Interviewer: How does a nanobody grip a site where a helix mixes acidic and aromatic side chains, beside a partly greasy strand and charged loops?

The target is an Apple domain-containing protein from Rhabditida: MLAEAFFIGMFAHGALSISSRCFYLPNIALNGGTYDEFTANDIKRCCIACAKDHCCLGYSYSKSQKRCFMKSAVSDSTINYDVTSGLKANTHSGRQGAFLRNIVIEGGAAAAVRLRKSEECQQYCTVYGIYSWSPPNPEDENDDGHCACMTRIQSLEYSFGSQSAIFPPVSSLN

The starting nanobody is: QVQLVESGGGLVQAEGSLRLSCLVSGDLPLAYVLGWYRQAPGKQREFVARILSTGYTSYADSVRGRFTISKDNSKKTLYLQMGSLQPEDTAVYYCRLEGAGDYWGQGTQVTVSS

In silico complex, binder last:
């Protein structure tokens, strides 16, 4: 009864009421992994389609073509003023955002520190809303990876073992 | 400039407890890491525990379950509660602050007798 009641309550409230949030990347085109494309009047259609598709990591929307390009992977990114991209919303460690595996976000570090786990980097960067954590090089004597917090996004790039995210920042930590 | 001052070290019998304190003077950045490290004679300094500005904690495997790190934001003080102490915990314990610089205290001696 408790397991069934918990299961029923969870599906009735949590899963069905989870809203799709769009994490947009203006003037950035995502390269690689295109698996579908379709005509759309605005980028919100890309966001909704991505949220429904298990395979979707993100998308790029061309304003001049009025088309979504749906991405299952990202190899890198380029600046393109005709394009706004977006990343799939998800949850990691109890936090809602766009959490990315094997991708580094570059944007100029507002803060940086060496930390063992990406979860520590998420916590460290909670007031900035953007982070990348990269594992240490095997040749490093330091076992802690590199954690960078950012307030802007300039590019995304494939990086094996890196973990990055965009999430709503927390304004106070004291 | 930030200064870190440890206190609370001393001599304690095995299986005993001790509480270390580290007073932080100066301004803390918005994102920071406070931690405890230790160095036994003839050994390299090693990580013991850290606490992030958010309150998130991490421990070395050798102390997990026996030591508890905490902080008091209003007093700007970092703590290490050490329980079930063993002779191998004998070391100089250092407080460290990271986040907008890298600062160390001068250390406090902990000696655990059998």
């Amino acid at each position: 009864m408790l397991a069934e009641a918990f299961f029923i309550g969870m599906f009735a409230h949590g899963a069905l009421s989870i809203s799709s949030r769009c994490f947009y990347l203006p003037n950035i085109a995502l390269n690689g992994g295109t698996y579908d494309e379709f005509t759309a009047n605005d980028i919100k259609r890309c966001c909704i389609a991505c949220a429904k598709d298990h395979c979707c990591l993100g998308y790029s929307y061309s304003k001049s073509q009025k088309r979504c390009f749906m991405k299952s992977a990202v190899s890198d990114s380029t600046i393109n003023y005709d394009v706004t991209s977006g990343l799939k919303a998800n949850t990691h460690s109890g936090r809602q955002g766009a959490f990315l595996r094997n991708i580094v976000i570059e944007g100029g570090a507002a803060a940086a520190v060496r930390l063992r786990k990406s979860e520590e980097c998420q916590q460290y960067c909670t007031v900035y809303g953007i982070y990348s954590w990269s594992p240490p090089n095997p040749e490093d004597e330091n076992d802690d990876g590199h954690c960078a917090c950012m307030t802007r996004i300039q590019s995304l790039e494939y990086s094996f073992g890196s973990q990055s995210a965009i999430f709503p920042p927390v304004s106070s930590l004291n | 400039q930030v200064q870190l001052v440890e206190s609370g070290g001393g001599l304690v019998q095995a299986e005993g407890s001790l509480r270390l304190s580290c007073l932080v003077s100066g301004d803390l950045p918005l994102a920071y890491v406070l931690g405890w490290y230790r160095q036994a004679p003839g050994k390299q300094r090693e990580f013991v525990a850290r606490i992030l500005s958010t309150g998130y904690t991490s421990y070395a495997d050798s102390v997990r379950g026996r030591f508890t790190i905490s902080k008091d934001n209003s007093k700007k003080t970092l703590y290490l509660q050490m329980g079930s102490l063993q002779p191998e915990d004998t070391a100089v314990y250092y407080c460290r602050l990271e986040g907008a610089g890298d600062y160390w205290g001068q250390g406090t001696q902990v000696t655990v007798s059998s």

Designer: All structures and binding outcomes here are computed estimates, not measurements. Numbering runs sequentially along each chain, without an antibody scheme. Each variant is built on and compared with the baseline, the best design so far.

Interviewer: The binder's Gly99, in CDR3, grazes target Tyr124. Is G99S a better binder?

Designer: No, it is predicted to be far poorer. No reliable pose emerges, though the loop may need glycine's flexibility or small size.

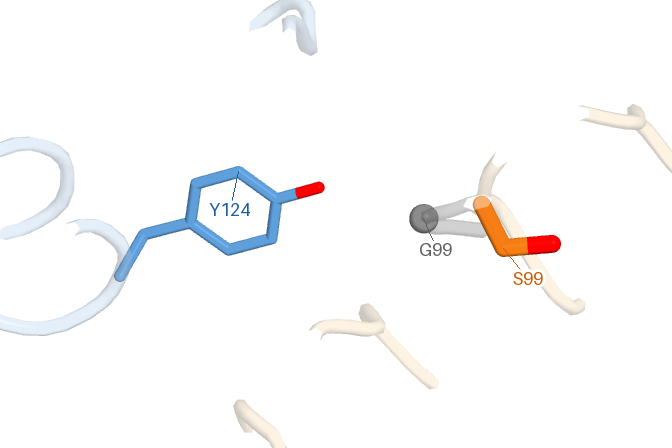
G99S near target Tyr124, with the old side chain gray, the new one orange and target residues blue. The close-ups each come from a single predicted structure, whose polar contacts are dashed; a bond that most other predictions lack is treated as absent in the text.

Interviewer: In CDR1, Ala31 rests against target Tyr124, while Tyr32 only brushes it. How does A31S+Y32M change binding?

Designer: It sharply erodes predicted binding. The complex has no dependable arrangement, and neither change can be blamed alone.

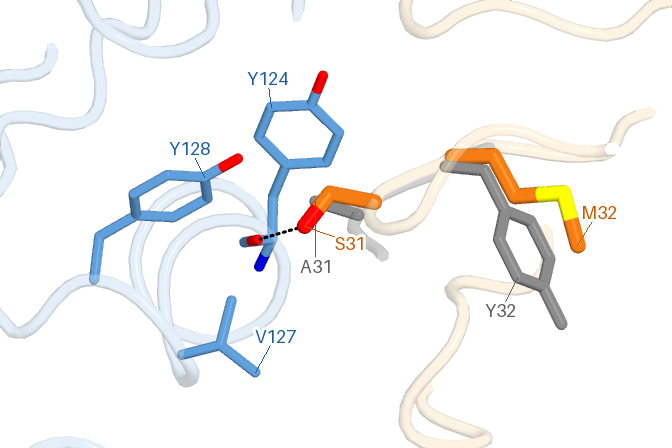
A31S+Y32M near target Tyr124, Val127 and Tyr128.

Interviewer: Glu98, in CDR3, lies against target Val113. Does E98Q bind more tightly or more loosely?

Designer: More tightly, by prediction, so it becomes the baseline. Gln98 keeps that contact and hydrogen-bonds to the backbone of target Arg114. Its amide can donate a hydrogen bond where a carboxylate cannot, which probably helps.

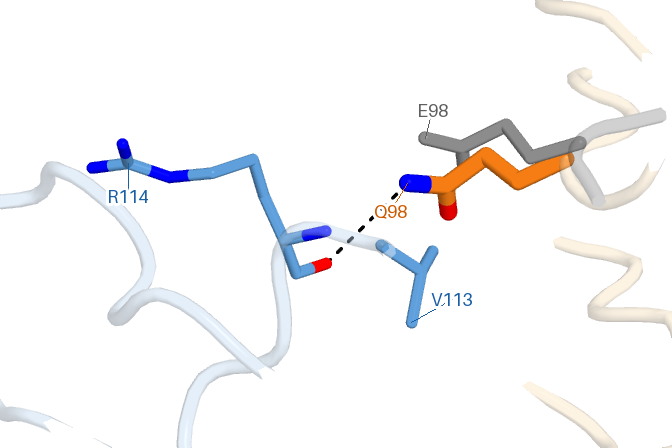
E98Q beside target Val113 and Arg114.

Interviewer: Y32D+Q98Y replaces that glutamine and the tyrosine skimming target Tyr124. What does it do to affinity?

Designer: It lowers the expected affinity. Asp32 hydrogen-bonds to target Tyr124 and Tyr98 still meets Val113, but the backbone bond disappears. Binder Ser58 gains packing with target Glu120, while binder Leu30 and Ala31 lose Val127 and Tyr124, respectively. The losses seem to outweigh the gains.

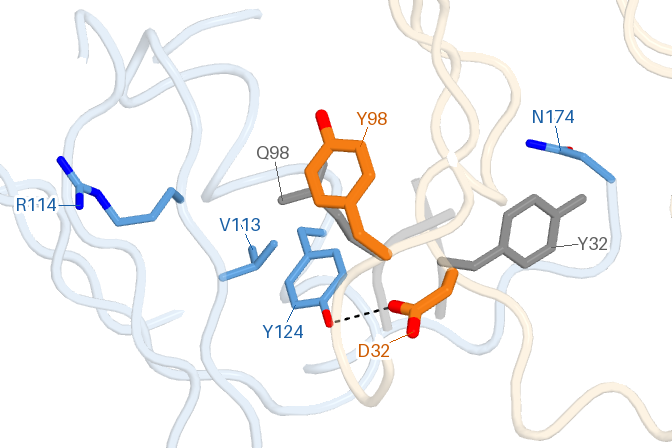
Y32D+Q98Y with target Val113, Arg114, Tyr124 and Asn174.

Interviewer: Binder Ala31 touches target Tyr124, and Ser53 in CDR2 has no consistent partner. Is A31V+S53T a better binder?

Designer: Yes, it is predicted to be better, and both changes carry forward. Val31 reaches target Tyr128 as well as Tyr124, and Thr53 meets target Leu173. The added nonpolar surface plausibly improves the fit, though either change could be responsible.

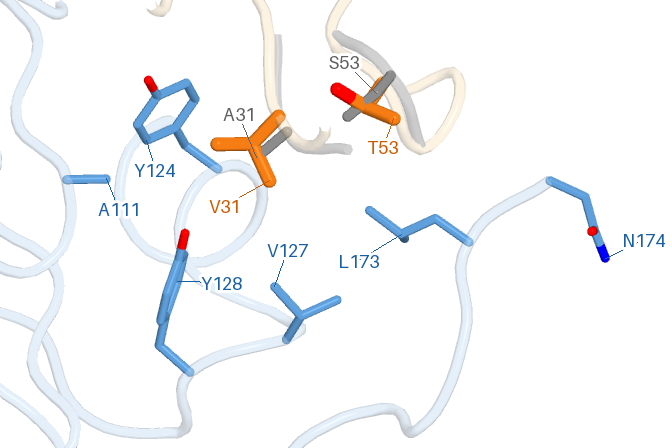
A31V+S53T among target residues including Tyr124, Tyr128 and Leu173.

Interviewer: How does Y32N, at the binder's glancing contact with target Tyr124, change binding?

Designer: It erodes modelled binding. Asn32 touches just as lightly, but neighbouring Val31 loses target Tyr128. Perhaps Tyr32 helps position CDR1.

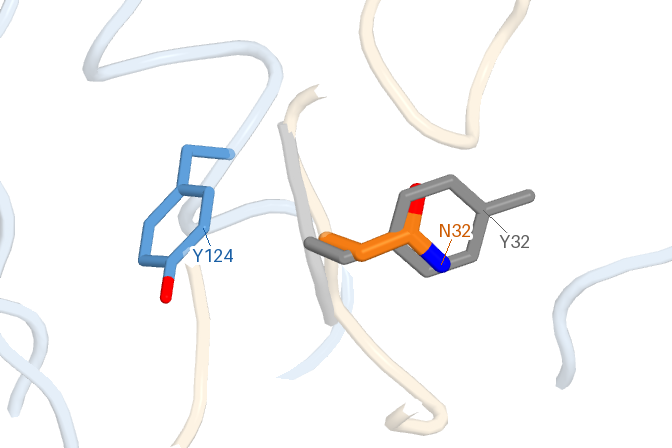
Y32N beside target Tyr124.

Interviewer: Leu52, in CDR2, nestles against Glu120, Gln123 and Tyr124 on the target helix. Does L52W bind more tightly or more loosely?

Designer: More loosely, in the prediction. Trp52 keeps those partners and hydrogen-bonds to Glu120's backbone. However, binder Arg50 loses its packing with target Leu115 and its salt bridge to Asp144, and binder Tyr56 loses Glu120. The bulky ring probably displaces its neighbours.

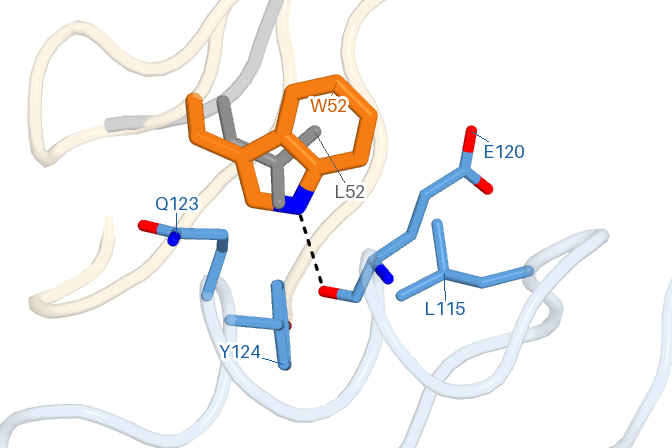
L52W with target Leu115, Glu120, Gln123 and Tyr124.

Interviewer: Y32H+L52D changes that same leucine and the tyrosine brushing target Tyr124. What happens to affinity?

Designer: Computed affinity falls steeply, with no trustworthy pose. Aspartate could repel target Glu120, but His32 may contribute too.

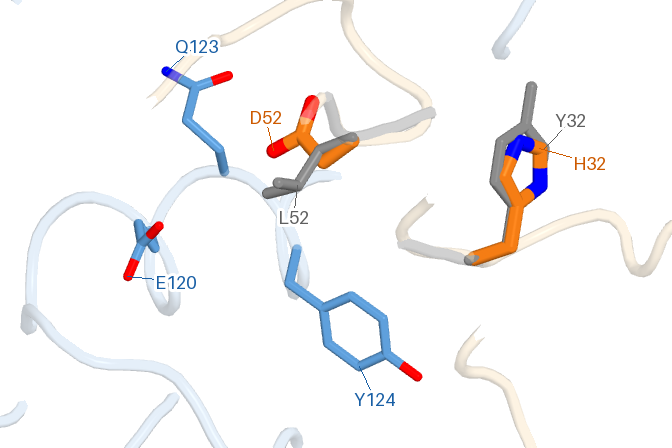
Y32H+L52D laid onto the baseline pose, near target Glu120, Gln123 and Tyr124.

Interviewer: Ser58, in CDR2, hydrogen-bonds to target Glu120, and binder Tyr32 still grazes Tyr124. Is Y32S+S58N a better binder?

Designer: No, it is predicted to be much poorer. Yet Asn58 keeps the bond and adds packing against Glu120, while Ser32 still skims Tyr124. These contacts don't explain the drop.

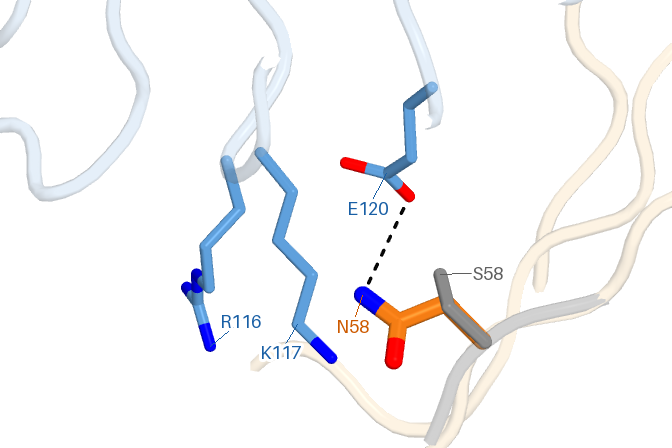
S58N near target Arg116, Lys117 and Glu120.

Interviewer: How does S58R alone, replacing the serine bonded to target Glu120, change binding?

Designer: It boosts predicted binding and joins the baseline. Arg58 forms a salt bridge with Glu120 and lies against both it and target Arg116. Arginine's reach and broad, charged tip probably suit this spot.

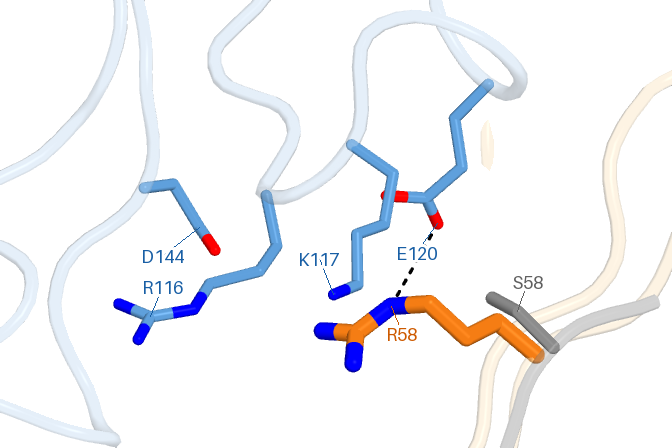
S58R with target Arg116, Lys117, Glu120 and Asp144.

Interviewer: Thr54, in CDR2, hydrogen-bonds to target Gln123. Does T54I hold more tightly or more loosely?

Designer: Far more loosely, as modelled. The binder shifts, and Ile54 finds no lasting contact. Isoleucine lacks threonine's hydroxyl, which may anchor the loop.

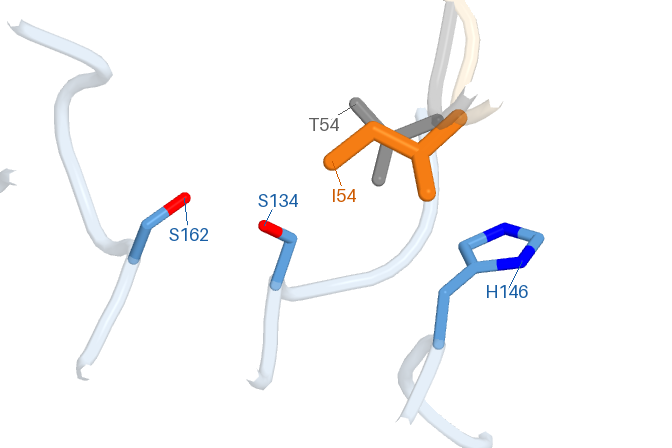
T54I with the previous binder laid onto the new pose, near target Ser134, His146 and Ser162.

Interviewer: What does L52I do to affinity, given the leucine's contacts with target Glu120, Gln123 and Tyr124?

Designer: Nothing meaningful; predicted affinity holds steady, and the baseline keeps Leu52. Isoleucine meets the same residues, presumably because it is similarly sized and equally greasy.

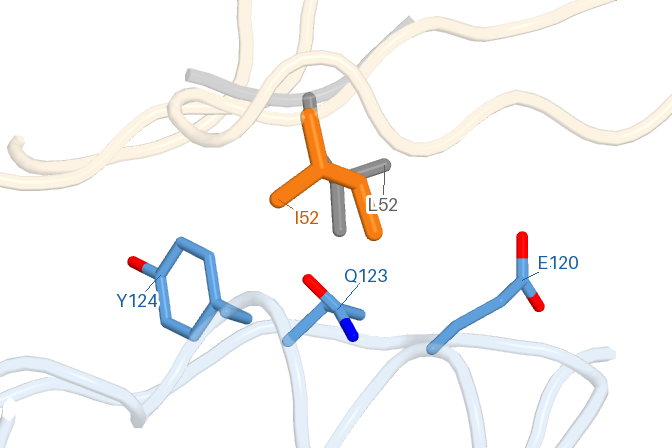
L52I against target Glu120, Gln123 and Tyr124.

Interviewer: Binder Arg58 leans on target Arg116 and pairs with Glu120. Is R58K a better binder?

Designer: No, it is expected to be far poorer, and its placement is uncertain. Lysine keeps the charge, which suggests that arginine's shape or hydrogen-bonding pattern matters too.

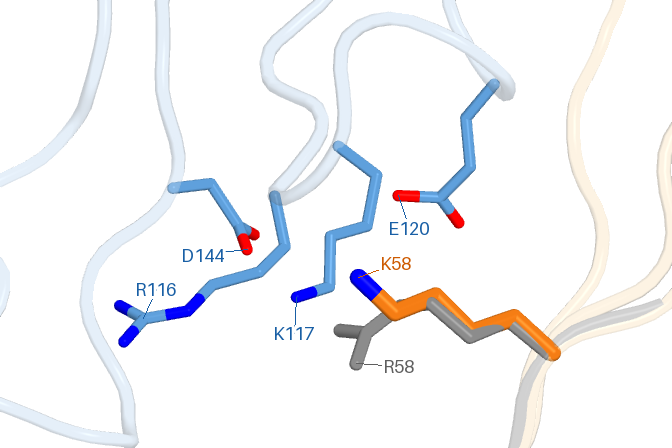
R58K laid onto the baseline pose, near target Arg116, Lys117, Glu120 and Asp144.

Interviewer: How does Y32I change binding, at the binder's light touch on target Tyr124?

Designer: It erodes computed binding. Ile32 makes the same faint contact, so the interface offers no clear cause. Tyrosine may support the loop in a way that greasiness alone cannot.

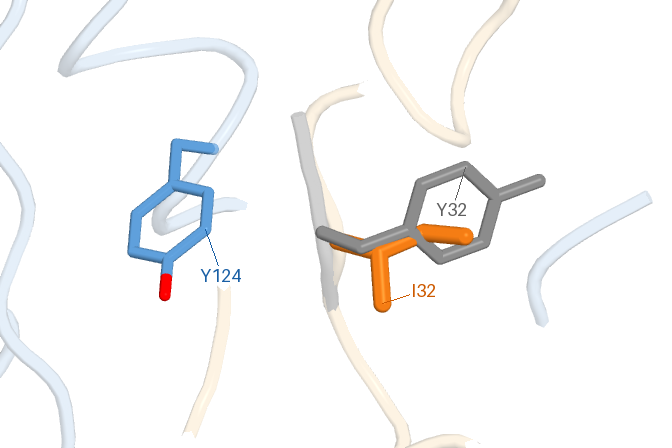
Y32I beside target Tyr124.

Interviewer: Val33, in CDR1, sits against target Leu115 and Tyr124. Does V33Y bind more tightly or more loosely?

Designer: Much more loosely, by prediction, with no convincing pose. The space probably cannot take an aromatic ring.

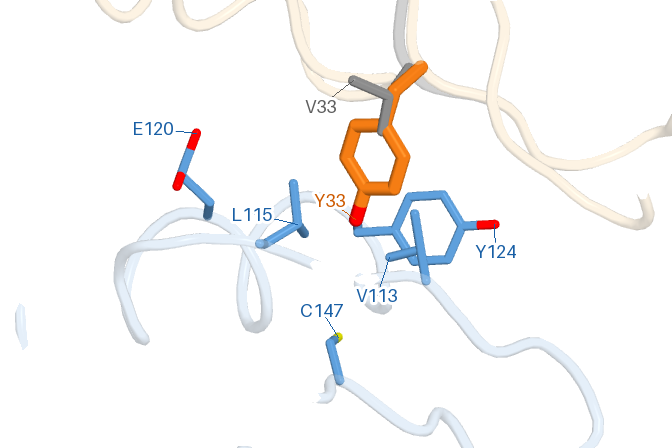
V33Y laid onto the baseline pose, near target residues including Leu115, Glu120 and Tyr124.

Interviewer: Which design comes out best overall?

Designer: The one carrying A31V+S53T+S58R+E98Q. It is predicted to bind far better than the start, with a confidently modelled interface.

Its sequence is: QVQLVESGGGLVQAEGSLRLSCLVSGDLPLVYVLGWYRQAPGKQREFVARILTTGYTRYADSVRGRFTISKDNSKKTLYLQMGSLQPEDTAVYYCRLQGAGDYWGQGTQVTVSS

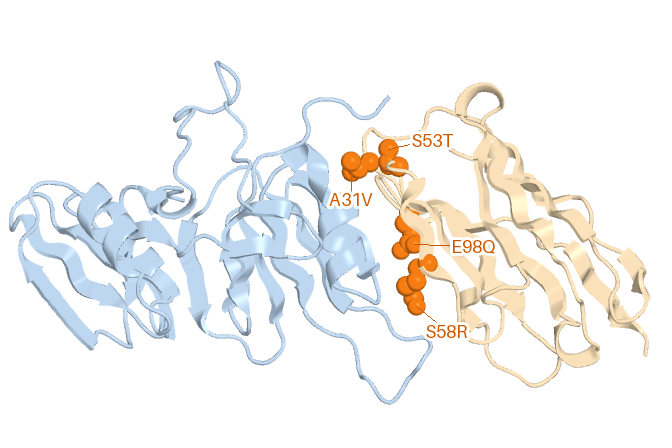
The final complex, with the target pale blue, the binder pale orange and the side chains changed by A31V+S53T+S58R+E98Q as orange spheres.

Interviewer: So what does this target want from a binder?

Designer: The predictions favor modest aliphatic side chains around target Tyr124: valines at binder positions 31 and 33, and leucine or isoleucine at 52. They favor arginines at 50 and 58 to pair with target Glu120, with Arg50 also reaching Asp144.

Along the helix, binder Thr54 supplies a hydrogen bond to target Gln123, and Tyr56 covers Gln123 and Glu120. At the edges, binder Thr53 meets target Leu173, and binder Gln98 meets target Val113. Glutamine is preferred to glutamate there, although its backbone bond is not evident in the final model.

They argue against large rings at binder positions 33 and 52, isoleucine at 54, lysine at 58 and serine at 99. They also favor keeping Tyr32: it hardly touches the target, yet every variant that replaces it fares worse.